# Side-chain changes in a minibinder against a Mesorhizobium DUF3606 protein

The target was a DUF3606 domain-containing protein from Mesorhizobium, and the sequence used may represent just one domain of it. The site was a helical surface where charged side chains surround a small nonpolar patch.

Target sequence: MTEPGEGSSHGRIDDKQLVILLKQKTGISDAQAKRLIKAVGRDRPSLLREARIIRARAQASAPGRV

Starting minibinder, 93 residues: SPEFDRYFRRIDRAISLAERADDPDVRRAGRRFRRVLRRLRAASSPSELTRILARAIERVSNLVDSASDGPQIYYLRLRAPFLELREAAQAAQ

Predicted starting complex, target first:
Amino acid sequence: MTEPGEGSSHGRIDDKQLVILLKQKTGISDAQAKRLIKAVGRDRPSLLREARIIRARAQASAPGRV
Amino acid sequence: SPEFDRYFRRIDRAISLAERADDPDVRRAGRRFRRVLRRLRAASSPSELTRILARAIERVSNLVDSASDGPQIYYLRLRAPFLELREAAQAAQ
């Protein structure tokens, strides 16, 4: 189902879509995704690469003592 | 090697931003990574380049993990072009 405004070309809408993509593909948090976009920019391959590192390092240091 | 020059320039730019940061820890990190870039440029083999890159990426990743939000932005900006160079170097082999 297509949401209204899907065809928007505004930068803020692109950022929102990038946040959703990063969360969906890699499982990082909303705050982490927003911080990556601020630091690294909007290049999707760069953002995905960074997000995968965040997850890999979090898993390596994750508290297995749940 | 000319195929990596654009990645060296991107790393240089990220280092320069860190060297001019307000936070002295960030400036110090920038100076340390300046030395890393010199070693990368001087690397005589793909194996040497790969080893320097791996250590640099681990070092900056540790900075990212431990930094407060402000300094972290600089360390993320530093790490990005190192990751790009590693990817390019892997593709060239």

In the starting design, the binder's third helix faced target Arg57, while its fourth ran past target Arg35, Ala39 and Val40 toward Ser46, Arg49 and Glu50. Each variant was made from the best design so far, called the current lead, and compared with it. All structures and binding effects described here were computed, and experiments would be needed to confirm them.

## Aspartate in place of Glu58

Glu58, on the binder's third helix, formed a salt bridge with target Arg57. Aspartate in its place was predicted to be harmful. The variant could not be placed reliably on the target, so its contacts were unknown. Aspartate keeps the charge but is one carbon shorter, which suggests that reach mattered here.

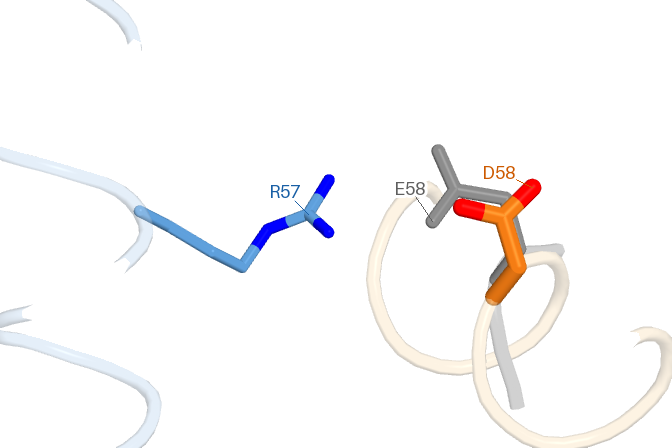
Aspartate in place of Glu58 beside target Arg57, with the old side chain gray, the new one orange and the target residue blue. These views use one predicted model apiece and draw its polar contacts as dashes; some don't hold up in repeat predictions, and the text doesn't count them.

## Asparagine in place of Leu83

On the fourth helix, binder Leu83 rested against target Arg49 and Ile53. Asparagine there was predicted to be neutral, and the starting design remained the current lead.

Asn83 still touched Ile53 and formed a hydrogen bond to target Glu50. Elsewhere, binder Ala80 gained contact with Glu50, while binder Asp65 stopped packing against target Arg57. These gains and losses may have roughly cancelled.

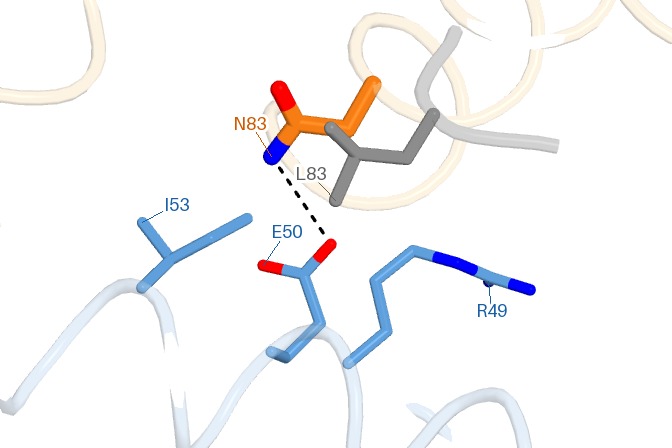
Asparagine in place of Leu83, with target Arg49, Glu50 and Ile53.

## Aspartate in place of Ser61

Binder Ser61 lay against target Arg57 from the third helix. With aspartate in its place, predicted affinity was much lower, and no dependable bound arrangement emerged. An acid beside an arginine looks attractive, but this closely packed position may have lacked the room or geometry for a carboxylate.

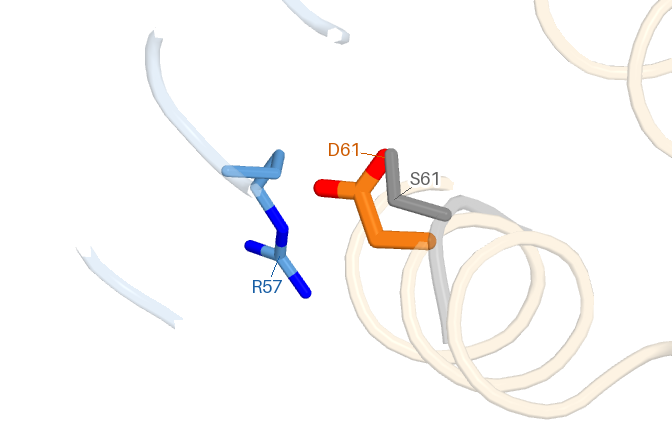
Aspartate in place of Ser61, next to target Arg57.

## Glutamate in place of Asp65

A turn farther along, binder Asp65 both touched target Arg57 and formed a salt bridge with it. Lengthening it to glutamate was expected to hurt, and the modelled complex became uncertain. Since the charge was unchanged, the extra carbon probably made it harder to position the acid against the arginine.

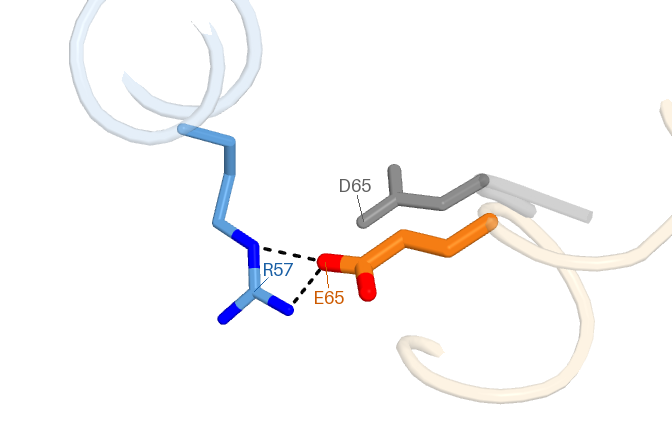
Glutamate in place of Asp65, with target Arg57.

## Valine in place of Arg79

Arg79, on the binder's fourth helix, made a salt bridge with target Glu50 while lying near the like charge of target Arg57. The valine variant was a far poorer predicted binder, with no trustworthy placement on the target. Any relief from repulsion was apparently outweighed by losing the long, positive side chain that reached Glu50.

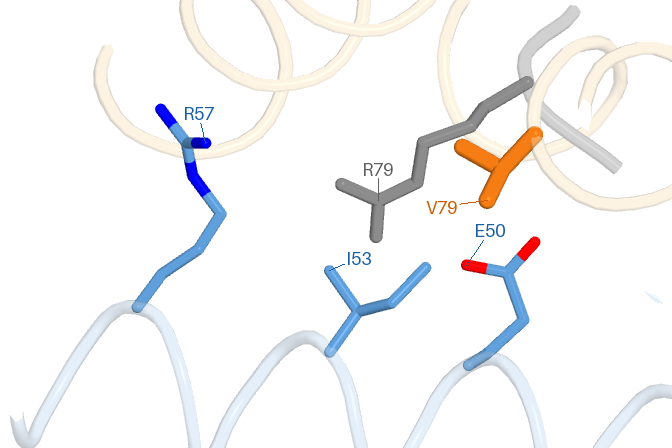
Valine in place of Arg79, overlaid on the earlier design's pose, with target Glu50, Ile53 and Arg57.

## Histidine in place of Arg79

Histidine offered a polar ring in place of binder Arg79, the partner of target Glu50. This change was predicted to be strongly deleterious and left the binding geometry unresolved. Histidine is shorter than arginine and mostly uncharged at neutral pH, so it probably could not sustain the salt bridge.

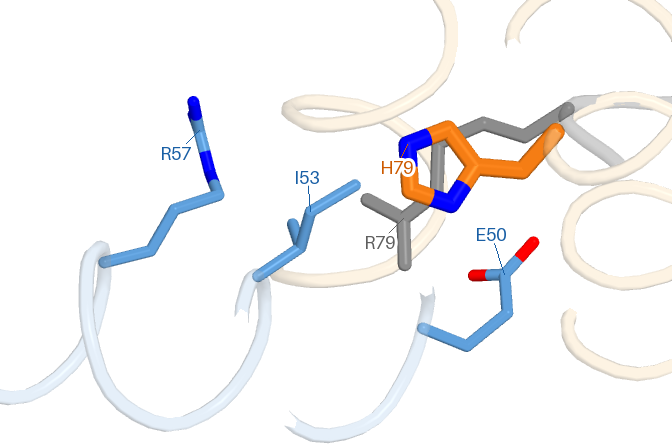
Histidine in place of Arg79, superimposed on the earlier design's pose near target Glu50, Ile53 and Arg57.

## Asparagine in place of Glu84

Binder Glu84, on the fourth helix, formed a hydrogen bond to target Ser46. Asparagine in its place was predicted to be harmless but offered no clear gain, so it was not kept. Asn84 bonded to target Arg49 instead, and binder Arg77 lost its packing against target Ala39. Trading one hydrogen-bond partner for another seems to have been an even exchange.

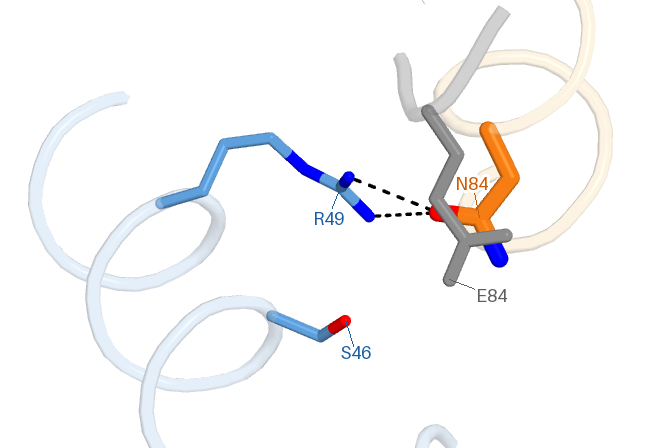
Asparagine in place of Glu84, with target Ser46 and Arg49.

## Tyrosine in place of Arg79

This variant put tyrosine where binder Arg79 had paired with target Glu50. Predicted affinity was far lower, and the new contacts could not be assigned with confidence. Tyrosine has length and can donate a hydrogen bond, but its rigid, neutral ring was presumably no substitute for a flexible cation.

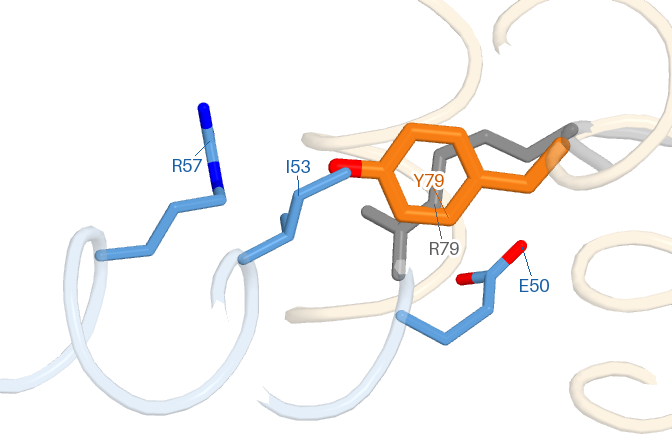
Tyrosine in place of Arg79, laid over the earlier design's pose, with target Glu50, Ile53 and Arg57.

## Alanine in place of Ser61

Alanine removed only the hydroxyl from binder Ser61, which sat against target Arg57. The change was predicted to be very harmful, and no reliable complex was obtained. The hydroxyl may have contributed to the local fit, although serine's packing contact alone does not explain so large an effect.

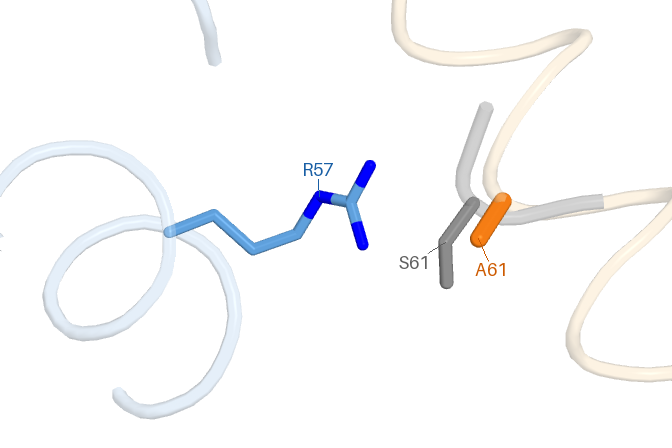
Alanine in place of Ser61, beside target Arg57.

## Tryptophan in place of Ser61

Tryptophan introduced a large aromatic ring where binder Ser61 met target Arg57. It was expected to hurt severely, and the variant had no well-defined position on the target. Aromatic rings can stack against arginine, but here the bulk may have crowded Arg57 away from its polar partners on the binder.

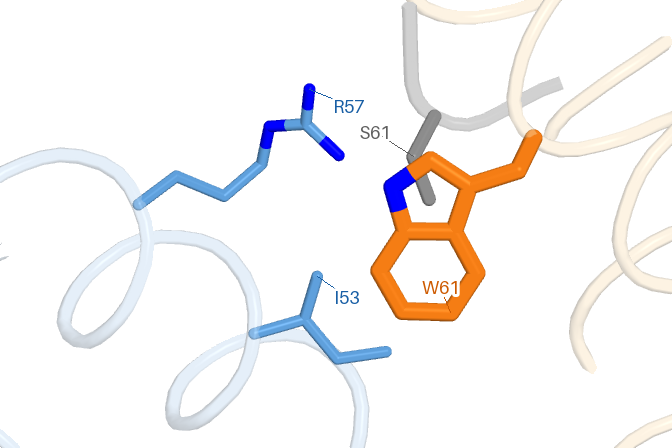
Tryptophan in place of Ser61, with target Ile53 and Arg57.

## Aspartate in place of Glu84

Aspartate shortened binder Glu84, the hydrogen-bond partner of target Ser46, while preserving its charge. The variant was a much better predicted binder and became the current lead.

Asp84 formed a salt bridge with target Arg49. Asparagine, of similar size, had reached the same arginine without a predicted gain, so the likely advantage was a short side chain combined with a negative charge.

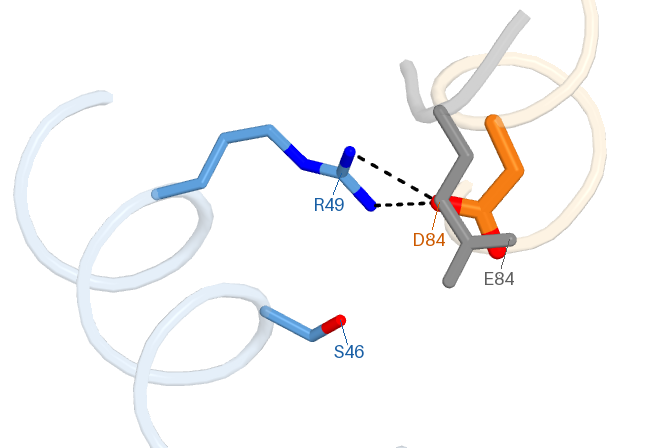
Aspartate in place of Glu84, near target Ser46 and Arg49.

## Leucine in place of Glu87

In the current lead, Glu87 of the fourth helix lay along target Arg49 and formed a salt bridge with it. Leucine in its place was predicted to be deleterious, so glutamate stayed. Leu87 only grazed the arginine, suggesting that a nonpolar side chain gave up the charge pairing without supplying useful packing in return.

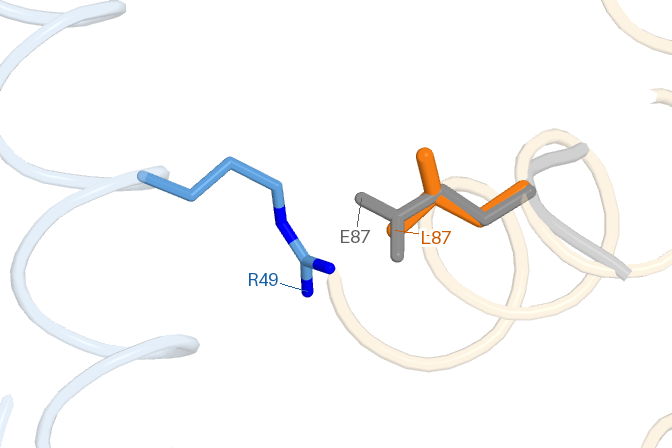
Leucine in place of Glu87, with target Arg49.

## Asparagine in place of Leu83, alongside Asp84

Binder Leu83 still touched target Arg49 and Ile53 when asparagine was tried again, now next to Asp84. This time the change was predicted to be beneficial, and it was carried forward.

Asn83 packed against Arg49 and formed a hydrogen bond to target Glu50. Binder Ala80 gained contact with Glu50 and a backbone hydrogen bond to Arg49, and binder Ile73 met target Lys38, although binder Glu87 lost its packing against Arg49. Asp84 may have held Arg49 where a small polar neighbour fitted better than leucine. A change that is neutral in one sequence can be worth retesting once its surroundings differ.

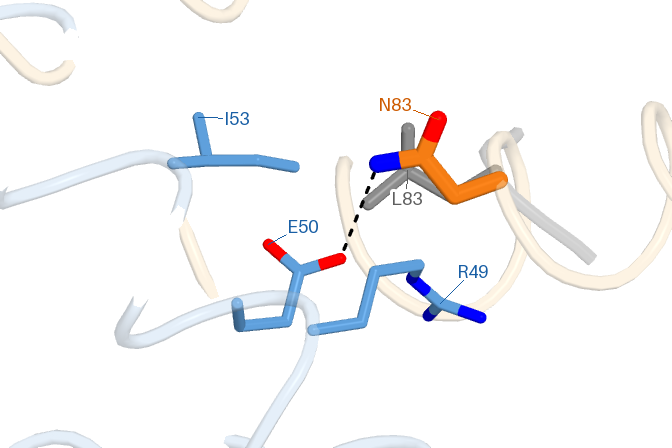
Asparagine in place of Leu83, among target Arg49, Glu50 and Ile53.

## Tryptophan in place of Arg79

Binder Arg79 now touched target Ile53, besides pairing with Glu50 and lying near Arg57. Tryptophan in its place was predicted to be highly harmful, with no credible bound structure, and was set aside. As with valine, histidine and tyrosine, the simplest inference is that the salt bridge to Glu50 was too valuable to lose.

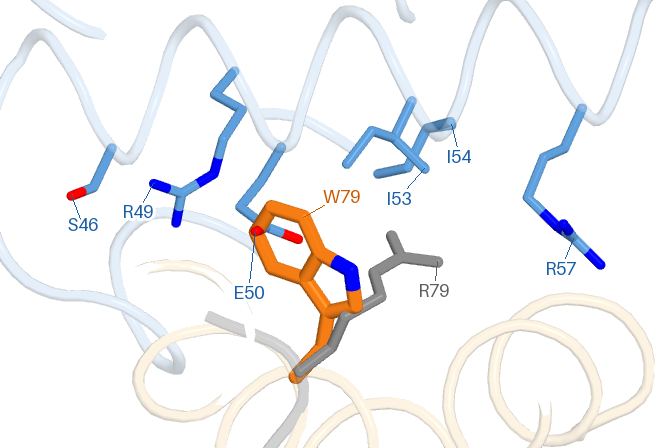
Tryptophan in place of Arg79, overlaid on the earlier design's pose, with target Ser46, Arg49, Glu50, Ile53, Ile54 and Arg57.

## Arginine in place of Pro81

Pro81 sat within the binder's fourth helix and had no consistent contact with the target. With arginine there, predicted affinity was higher, and this variant became the current lead.

Arg81 donated a hydrogen bond to the backbone of target Val40. Binder Arg77 gained a hydrogen bond to the backbone of target Ala39, while binder Asp65 lost its packing against target Arg57. The benefit need not have come from arginine's own contact: proline lacks the backbone hydrogen that helices use for internal bonding, so removing it may have let the helix sit better.

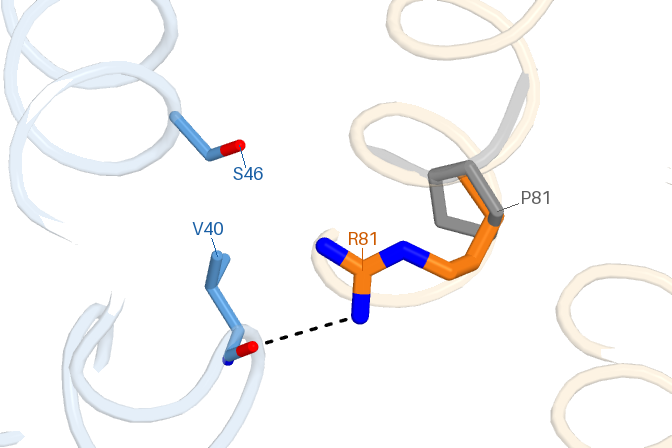
Arginine in place of Pro81, with target Val40 and Ser46.

## Methionine in place of Arg81

Methionine put a long, uncharged side chain where binder Arg81 had bonded to the backbone of target Val40. The change was predicted to be neutral, and arginine was retained. Met81 made no lasting contact with the target, which supports the idea that the earlier gain came mainly from removing proline.

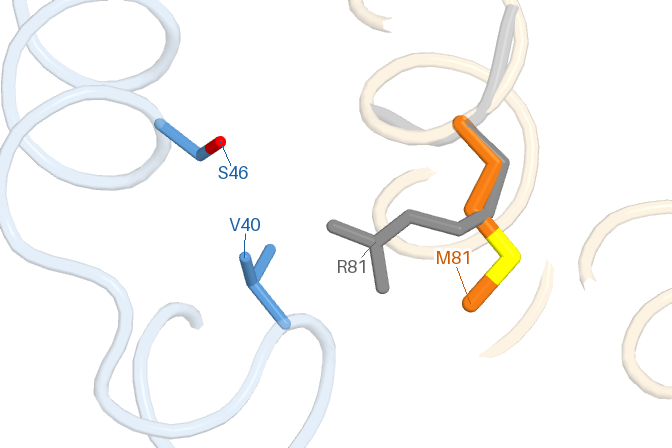
Methionine in place of Arg81, near target Val40 and Ser46.

## Aspartate in place of Asn83

Binder Asn83 touched target Arg49 and bonded to target Glu50. Aspartate in its place left predicted affinity about the same, so the current lead kept asparagine.

Asp83 lay against both target residues, bringing its negative charge close to that of Glu50. Attraction to Arg49 may have offset the repulsion, and the hydrogen bond to Glu50 did not appear essential.

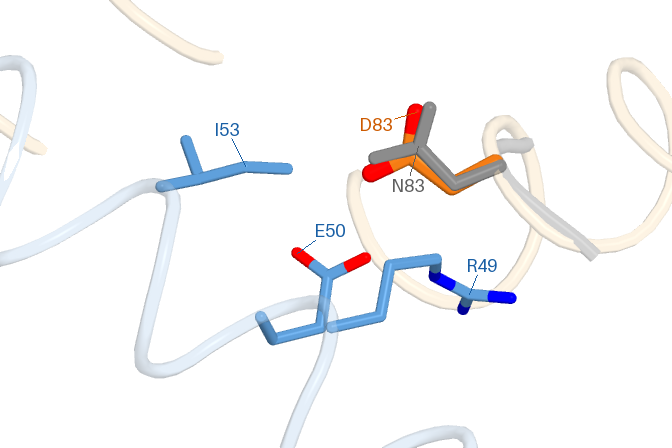
Aspartate in place of Asn83, with target Arg49, Glu50 and Ile53.

## Glycine in place of Asp69

Near the start of the fourth helix, binder Asp69 rested against target Arg35 in a salt bridge. Glycine there was predicted to be harmless, though it was not adopted. Gly69 scarcely reached Arg35, and binder Leu76 lost contact with target Leu36. The salt bridge may have contributed little because it lay at the edge of the interface, where water competes for charged groups.

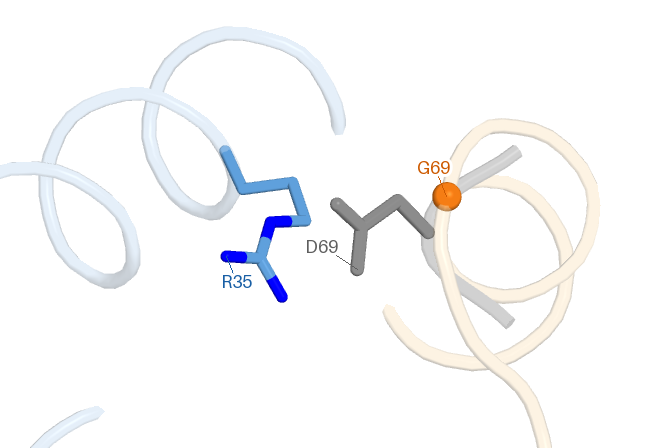
Glycine in place of Asp69, beside target Arg35.

## Lysine in place of Arg77

Binder Arg77, on the fourth helix, touched target Ala39 and formed a hydrogen bond to its backbone. The lysine variant was about as good a predicted binder, and the current lead stood. Lys77 preserved both interactions, probably because it too has a long, flexible chain ending in a hydrogen-bond donor.

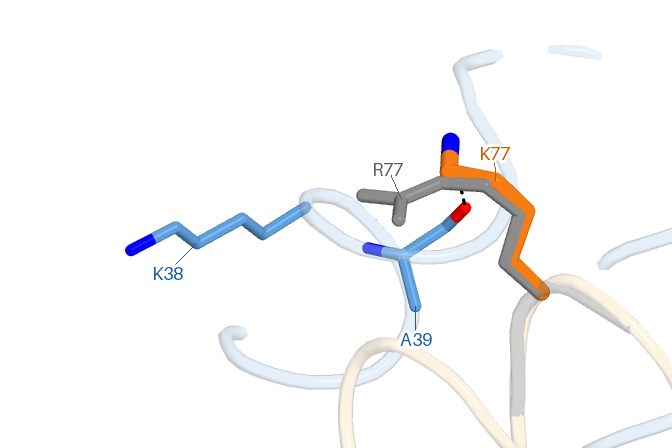
Lysine in place of Arg77, with the old binder laid onto the new pose beside target Lys38 and Ala39.

## The final design

The best design overall carried arginine in place of Pro81, asparagine in place of Leu83 and aspartate in place of Glu84, all on the fourth helix. It was a far better predicted binder than the starting design, and its interface was modelled with confidence.

Final sequence: SPEFDRYFRRIDRAISLAERADDPDVRRAGRRFRRVLRRLRAASSPSELTRILARAIERVSNLVDSASDGPQIYYLRLRARFNDLREAAQAAQ

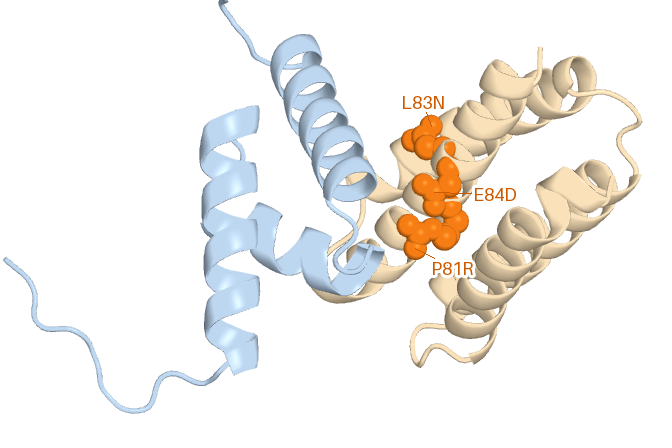
The whole final complex, with the target pale blue, the binder pale orange and the side chains that differ from the start shown as orange spheres.

## What this target wants from a binder

Around target Arg49 and Glu50, the predictions favored complementary charges of the proper length. The binder did best with arginine at 79 to pair with Glu50, and with aspartate at 84 and glutamate at 87 to engage Arg49. Once Asp84 was present, position 83 favored a small polar residue, either asparagine or aspartate. Around target Arg57, the preferred binder residues were Glu58, Ser61 and Asp65; the hydrogen bond from Asn62 went untested.

The predictions were more permissive elsewhere on the binder, accepting arginine or methionine at 81, arginine or lysine at 77, and aspartate or glycine at 69. Binder Ile73, Leu76 and Ala80 covered the patch around target Leu36, Ala39 and Val40, but were never varied, so their preferences remain unknown.

The predictions argued against proline at 81, uncharged replacements at 79, leucine at 87, replacing the serine at 61, and altering the length of the acids at 58 and 65.